# Side-chain swaps in a minibinder against a cyanobacterial low-complexity protein

The target, a low-complexity protein from Cyanophyceae: MKLTLFSVAILLTPMWFAASAQAYSPQDLEQLKQTRACPRCDLSDAPLNQLNLSGANLRGANLTRANLSQSNLTGADLSGANLDVADLRGANLTNATLTGVNLRTANLENADLTFAGFIAANLEGASLRGARLLVTNFRGAKFRLTTMPNGVVTPDRRYW

The starting design, a helical minibinder of 91 residues: SDFSWEEIFDRIVASENPGEAAAKLSREQLERIREFLQETLERMPGSIAFMERAAKRGHGGPDAQRNLDFLKEYQVKAKAALEIVEALLAQ

In silico complex, binder last:
């Protein structure tokens, strides 16, 4: 009796699909949406675009590759979070605390960084094109191959 | 120019002699800097108060206080810069 390849493919698909769909914790995402408190959560690849996350506690959260585009992060605490390759286009980060955050290769185009604190943040390879930097604290931040608001790539924040 | 208005503002505020730095600007640049300073000083008290309330509740951690201190120092410098710019524009 011969089993067709068709039957074997059906049995294996559910396991493969479920594993690839679990980059972030669904429980953590729901906690964040309900409470705005998700410190050290797994939110990698999470769809957080256009959410109201004002005042959220995201300290030390894994937000690698997360979509935060157009989100309201006003006054949020992102200290020590990992935002490597995150999408923050048009996000409102006014008054946010981003001390020690990893923003390497993150997209902050057209984000509002007014009054935000980026003390010791890693902005290597990040894009700030069109971002608003009114009274933004970059003390100790790393700028290497960073695209600045005017579109110029610079290795050193001393030029700002 | 090649700089954003925030960058021009920072160069004046960080200058050892802000009056001399501002005096090198054209009238158009001075008017635009005044607009940035006025917007900044209109927004900063609310932002500082928000951060002070958050700090009292323990929100934001220890480094939030460092950023609050930075904002307060910046506010003092921005007020001084606005007086200089307005004096130059009144000429």
């Amino acid at each position: 009796m011969k089993l067709t390849l068709f039957s074997v493919a059906i049995l294996l698909t559910p396991m493969w699909f479920a594993a690839s769909a679990q980059a972030y914790s669904p429980q953590d995402l729901e906690q964040l949406k309900q409470t705005r408190a998700c410190p050290r959560c797994d939110l990698s690849d999470a769809p957080l675009n256009q959410l109201n996350l004002s005042g959220a506690n995201l300290r030390g959260a894994n937000l690698t590759r997360a979509n935060l585009s157009q989100s309201n992060l006003t006054g949020a605490d992102l200290s020590g979070a990992n935002l490597d390759v995150a999408d923050l286009r048009g996000a409102n980060l006014t008054n946010a605390t981003l001390t020690g955050v990893n923003l390497r290769t993150a997209n902050l185009e057209n984000a509002d960084l007014t009054f935000a604190g980026f003390i010791a943040a890693n902005l290597e390879g990040a894009s700030l094109r069109g971002a608003r930097l009114l009274v933004t604290n970059f003390r100790g931040a790393k700028f290497r191959l960073t695209t600045m608001p005017n579109g110029v790539v610079t290795p050193d924040r001393r030029y700002w | 120019s090649d700089f954003s208005w925030e960058e021009i503002f920072d160069r004046i505020v960080a200058s050892e002699n802000p009056g001399e730095a501002a005096a090198k600007l054209s009238r158009e640049q001075l008017e635009r800097i005044r607009e940035f300073l006025q917007e900044t000083l209109e927004r900063m008290p609310g932002s500082i108060a928000f951060m002070e309330r958050a700090a009292k509740r323990g929100h934001g951690g220890p480094d939030a206080q460092r950023n609050l201190d930075f904002l307060k120092e910046y506010q003092v410098k921005a007020k001084a810069a606005l007086e200089i710019v307005e004096a130059l524009l009144a000429q």

The target site consists almost entirely of loops. It mixes hydrophobic side chains (Phe115, Leu134, Val135) with polar ones (Asn95, Asn137) and charged ones (Arg59, Asp77, Arg132).

All structures and effects on binding come from a computer model's assessment of the interface, and none is measured. Each candidate carries one swap in the binder and is compared with the baseline, the best design up to that point.

## Helices 3 and 4

F50Y, in helix 3, leaves predicted binding about the same. The tyrosine rests against the target's Gly75 and hydrogen-bonds to its backbone. The starting design has no reliable placement on the target, so there are no Phe50 contacts to compare, and it remains the baseline.

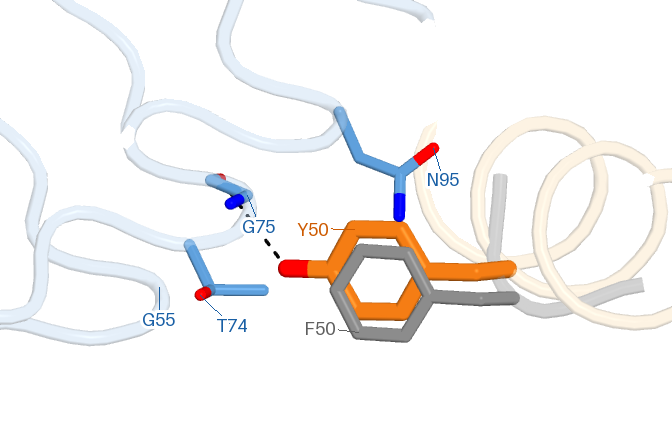
F50Y with target Gly55, Thr74, Gly75 and Asn95; close-ups show the old side chain in gray, the new one in orange and target residues in blue. Dashes in these pictures mark polar contacts in a single prediction; the text goes by what most predictions agree on, which may be fewer bonds.

E39Y also makes little difference in silico and is set aside. An aromatic ring replaces a negative charge on helix 3, but neither version docks convincingly enough to assign contacts.

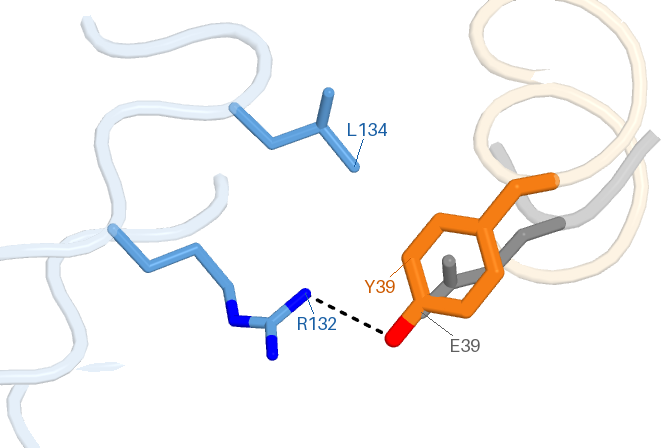
E39Y with target Arg132 and Leu134.

R43Q is predicted to diminish binding. Glutamine keeps this helix 3 position polar while shortening it and removing its charge. With both poses uncertain, the cause is unclear, and Arg43 stays.

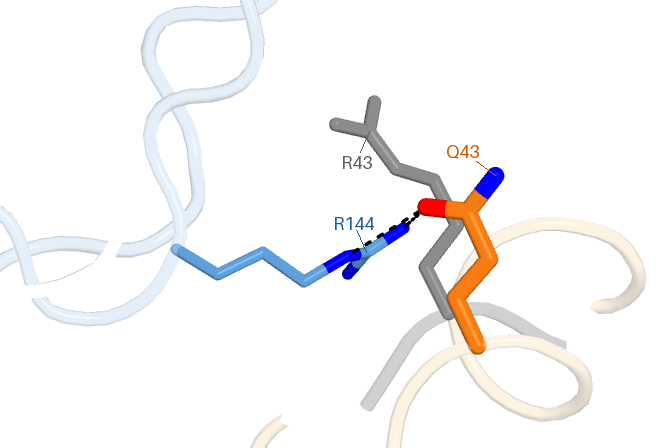
R43Q with target Arg144, the old binder superimposed on the new pose.

With F70H, in helix 4, the modelled interface deteriorates. Histidine is smaller and more polar than phenylalanine, so lost hydrophobic surface may be responsible, though no dependable contacts confirm it.

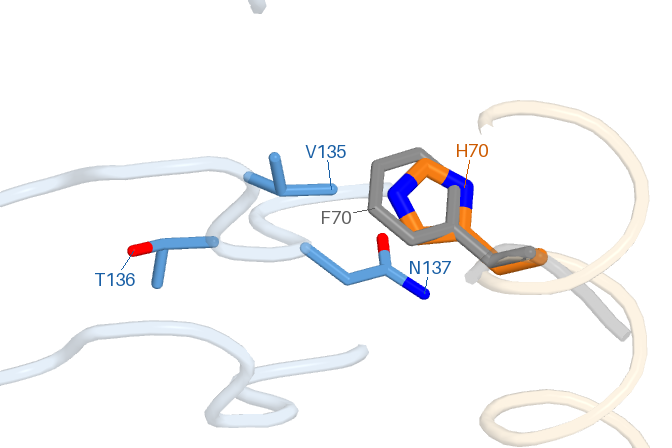
F70H beside target Val135, Thr136 and Asn137.

Back on helix 3, R43Y underperforms the baseline in silico. A rigid, neutral ring replaces a flexible, charged chain, and the binder's placement remains unresolved.

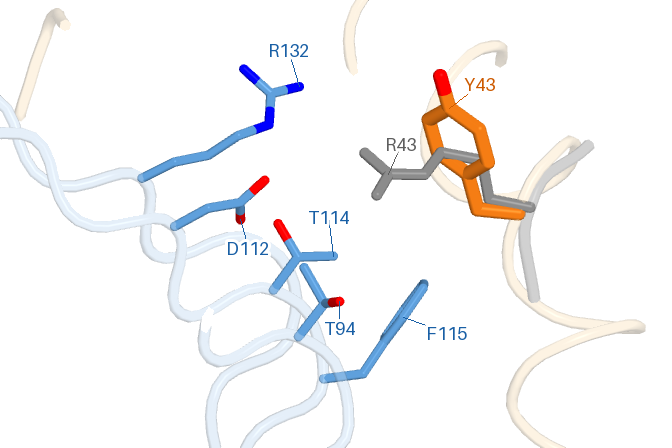
R43Y with target Thr94, Asp112, Thr114, Phe115 and Arg132.

## Helix 1 and the loop before helix 4

The W5F candidate is predicted to bind about as well as the baseline and is not adopted. Helix 1 seems to tolerate the smaller ring, although neither residue can be assigned a partner on the target.

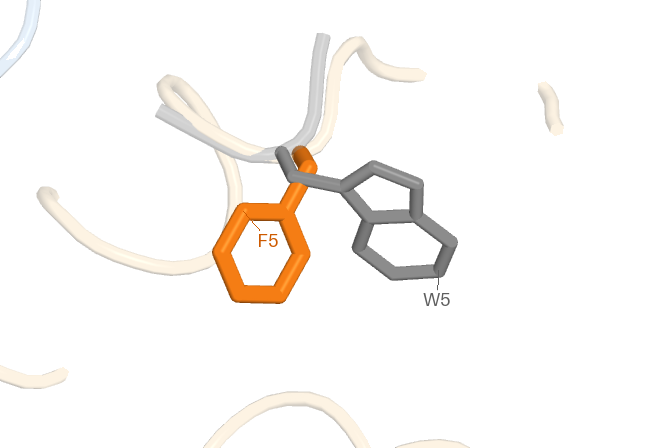
W5F, with no target residue near enough to be drawn.

H59D is predicted to bind worse, so His59 is retained. The swap puts a negative charge in the binder's loop, but the poses are too uncertain to say what that charge meets.

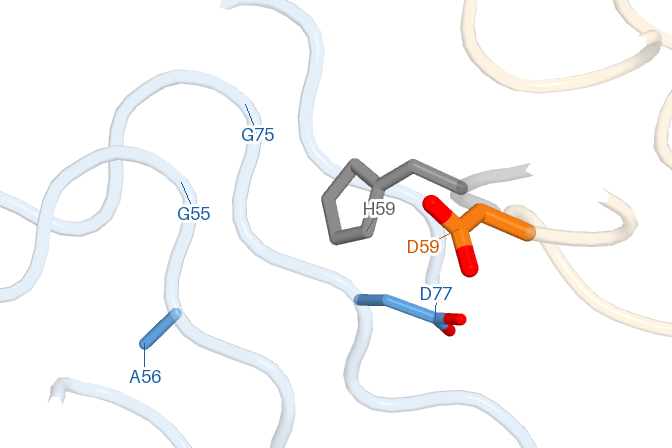
H59D with target Gly55, Ala56, Gly75 and Asp77.

## Along the face of helices 3 and 4

The modelled interface deteriorates with R43W, again without a trustworthy pose. Glutamine, tyrosine and tryptophan all fall short here, which suggests that arginine's combination of reach, flexibility and charge matters.

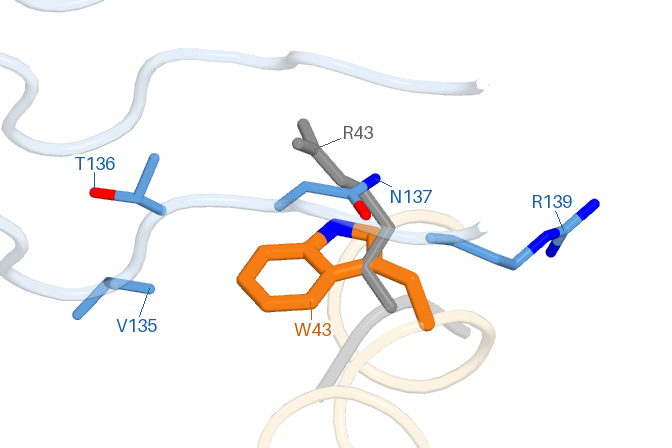
R43W with target Val135, Thr136, Asn137 and Arg139, the old binder superimposed on the new pose.

Y74L, in helix 4, underperforms in silico and is dropped. Leucine is hydrophobic but lacks tyrosine's flat ring and hydroxyl. No reliable contacts show which loss counts.

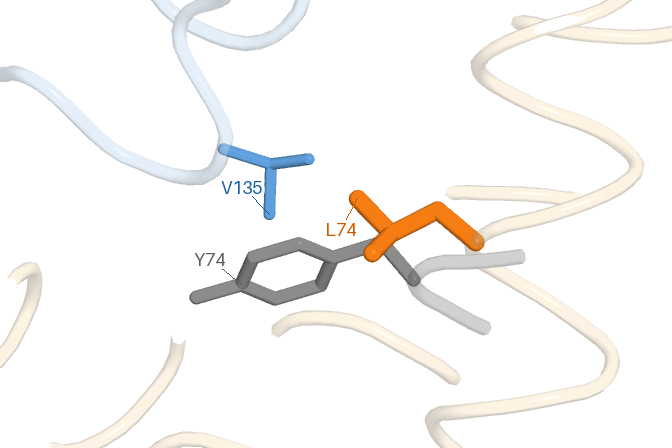
Y74L beside target Val135.

On helix 3, S47N is predicted to diminish binding. Asparagine can hydrogen-bond as serine does, but needs more room and a different geometry. The docking is uncertain with either residue.

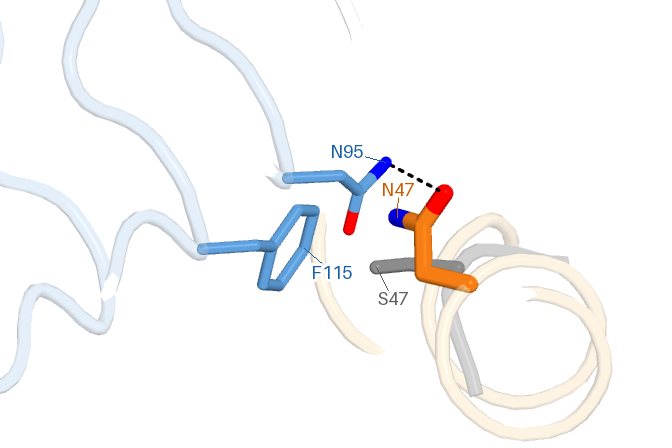
S47N with target Asn95 and Phe115.

The S47T candidate is also predicted to bind worse. Threonine keeps the hydroxyl and adds only a methyl group. Both replacements are larger than serine, so space may be tight, an inference made without a firm pose. The starting design is still the baseline.

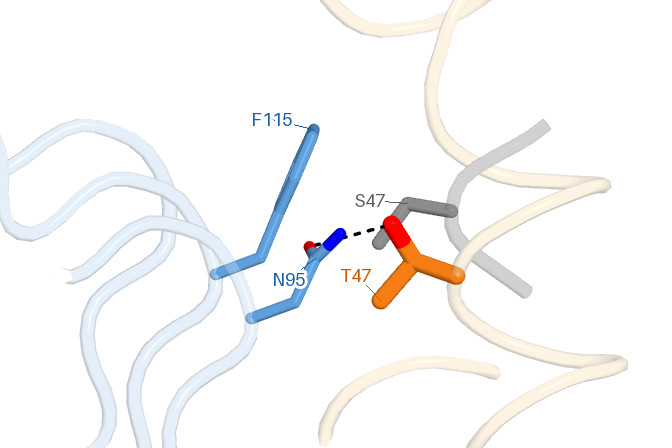
S47T with target Asn95 and Phe115.

With M51F, one turn along helix 3, the modelled interface improves greatly. The binder now takes a well-defined position, with Phe51 lying against the target's Asn95. Methionine is flexible, whereas phenylalanine offers a rigid, flat face that can cover a polar loop. That shape plausibly helps seat the helix, though this contact alone hardly explains so large a gain. This candidate becomes the baseline.

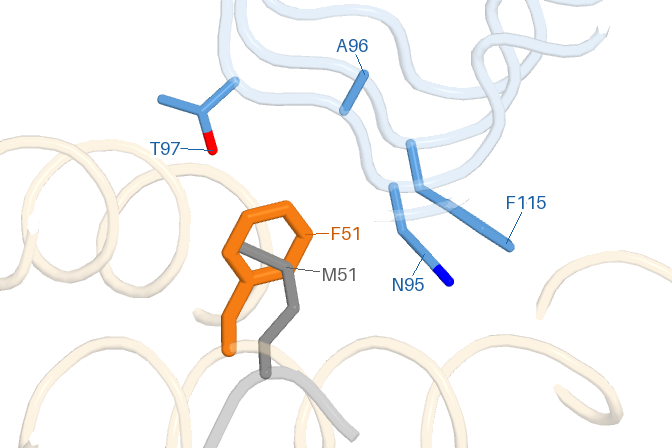
M51F with target Asn95, Ala96, Thr97 and Phe115.

## The loop facing target Arg59 and Asp77

G60N has little effect on predicted binding. The binder's Gly60 only grazes target Arg59 and Asp77, while asparagine settles against Asp77. Elsewhere, binder Arg66 gains contact with target Ile119, and binder Asn67 loses its packing against target Gly117. The changes may cancel out, and the baseline keeps glycine.

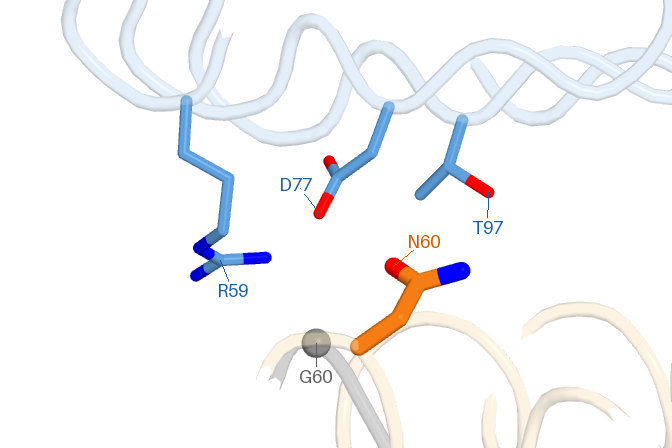
G60N with target Arg59, Asp77 and Thr97.

## The patches around target Leu134 and Asn95

F36L, in helix 3, outperforms the baseline in silico. Phe36 has no consistent contact with the target, whereas Leu36 meets the target's Leu134 in a hydrophobic pairing. Contacts also appear between binder Glu7 and target Trp160, binder His59 and target Asn57, and binder Arg66 and target Ile119. Their spread suggests that the smaller side chain lets the whole binder settle differently. F36L joins M51F in the baseline.

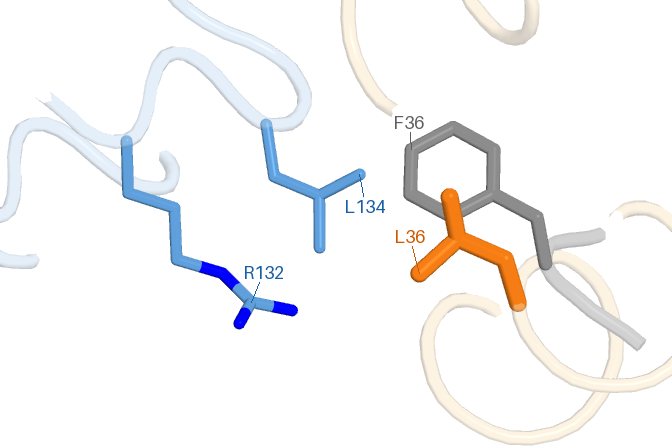
F36L with target Arg132 and Leu134.

The modelled interface holds steady with F50H. Both rings lie against target Gly75 and Asn95, and histidine adds a hydrogen bond to the Asn95 backbone. A polar group must give up water to form such a bond, which may explain the lack of a net gain. Phe50 stays.

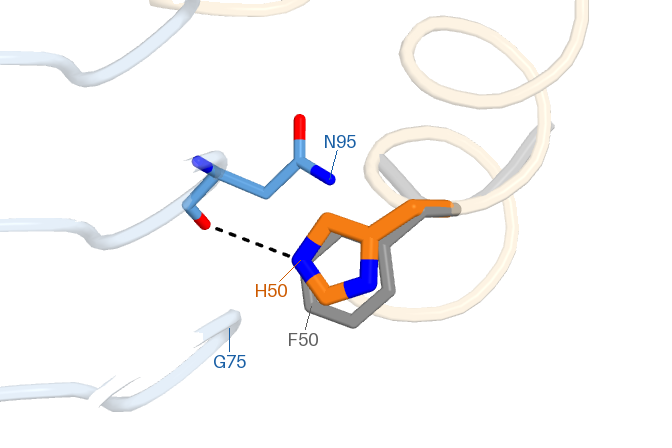
F50H with target Gly75 and Asn95.

E6D, in helix 1, is predicted to boost binding. Glu6 touches target Arg132 and Leu134 and forms a salt bridge with the arginine. Asp6 keeps all of this, and also contacts target Leu133 and hydrogen-bonds to its backbone. Meanwhile, binder Arg43 no longer sits close to the like charge of target Arg132. Being one methylene shorter, aspartate probably fits this loop more closely, in an arrangement that eases repulsion. The swap is carried forward.

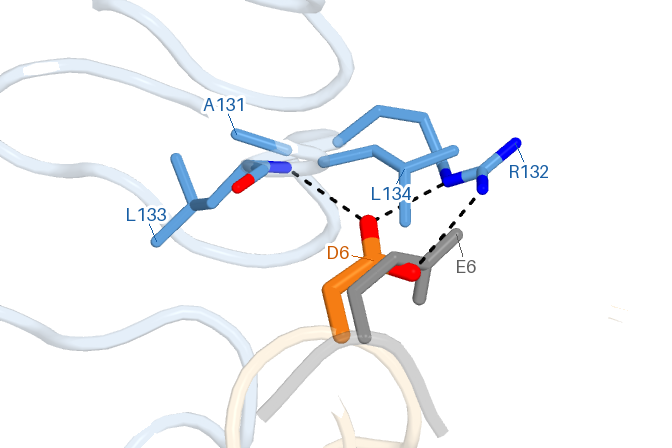
E6D with target Ala131, Arg132, Leu133 and Leu134.

F51Y comes out about level with the baseline in silico. Tyrosine preserves the ring's contact with target Asn95 and adds hydrogen bonds to the backbone of target Asn95, Ala96 and Phe115. However, binder Asn67 loses its own bond to the Phe115 backbone. The hydroxyl may be competing for a partner that is already satisfied, and Phe51 is retained.

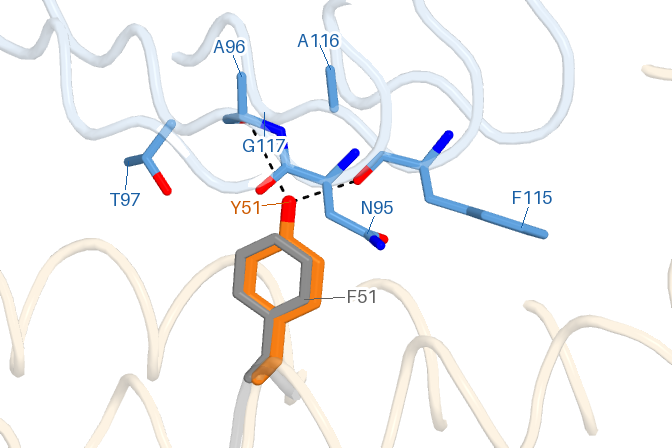
F51Y with target Asn95, Ala96, Thr97, Phe115, Ala116 and Gly117.

## The whole interface

The best design combines M51F, F36L and E6D. It has a confidently modelled interface and is predicted to bind far better than the start.

Its sequence: SDFSWDEIFDRIVASENPGEAAAKLSREQLERIRELLQETLERMPGSIAFFERAAKRGHGGPDAQRNLDFLKEYQVKAKAALEIVEALLAQ

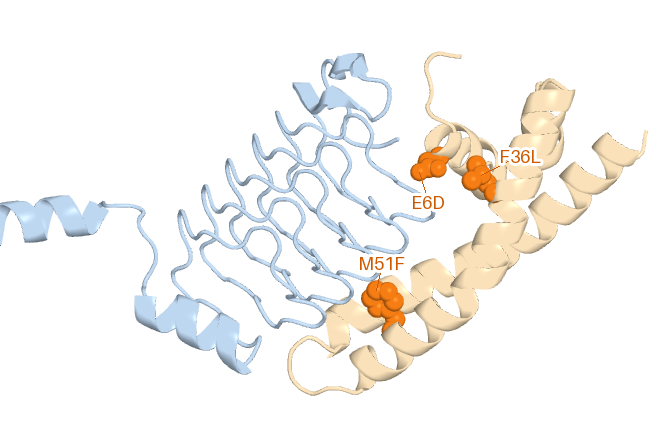
The final complex, with the target in pale blue, the binder in pale orange and the side chains changed by E6D, F36L and M51F as orange spheres.

The predictions favor a binder that surrounds the target's Phe115, here with Thr40, Arg43, Met44, Ser47 and Leu71. Binder Phe50 and Phe51 cover target Asn95, binder Phe70 and Tyr74 cover target Val135, and binder Phe9 meets target Leu134. Polar links complete the surface: binder Asp63 pairs with target Arg59, and binder Asn67 hydrogen-bonds to target Asn137 and the Phe115 backbone.

The strongest computed preference is for an aromatic ring at binder position 51, where phenylalanine and tyrosine do about equally well. Position 6 favors a short acid that engages both target Arg132 and the neighboring backbone. Position 36 favors leucine over phenylalanine, perhaps indirectly, since Leu36 is not among the final design's main contacts. Position 50 accepts each of the rings tried.

The predictions argue against enlarging Ser47, replacing Arg43 with glutamine or a large aromatic, and placing aspartate at 59, histidine at 70 or leucine at 74, though these comparisons all come from designs with uncertain poses. An extra hydrogen bond alone does not ensure better predicted binding, so each is best weighed against the water and the existing contacts it may displace.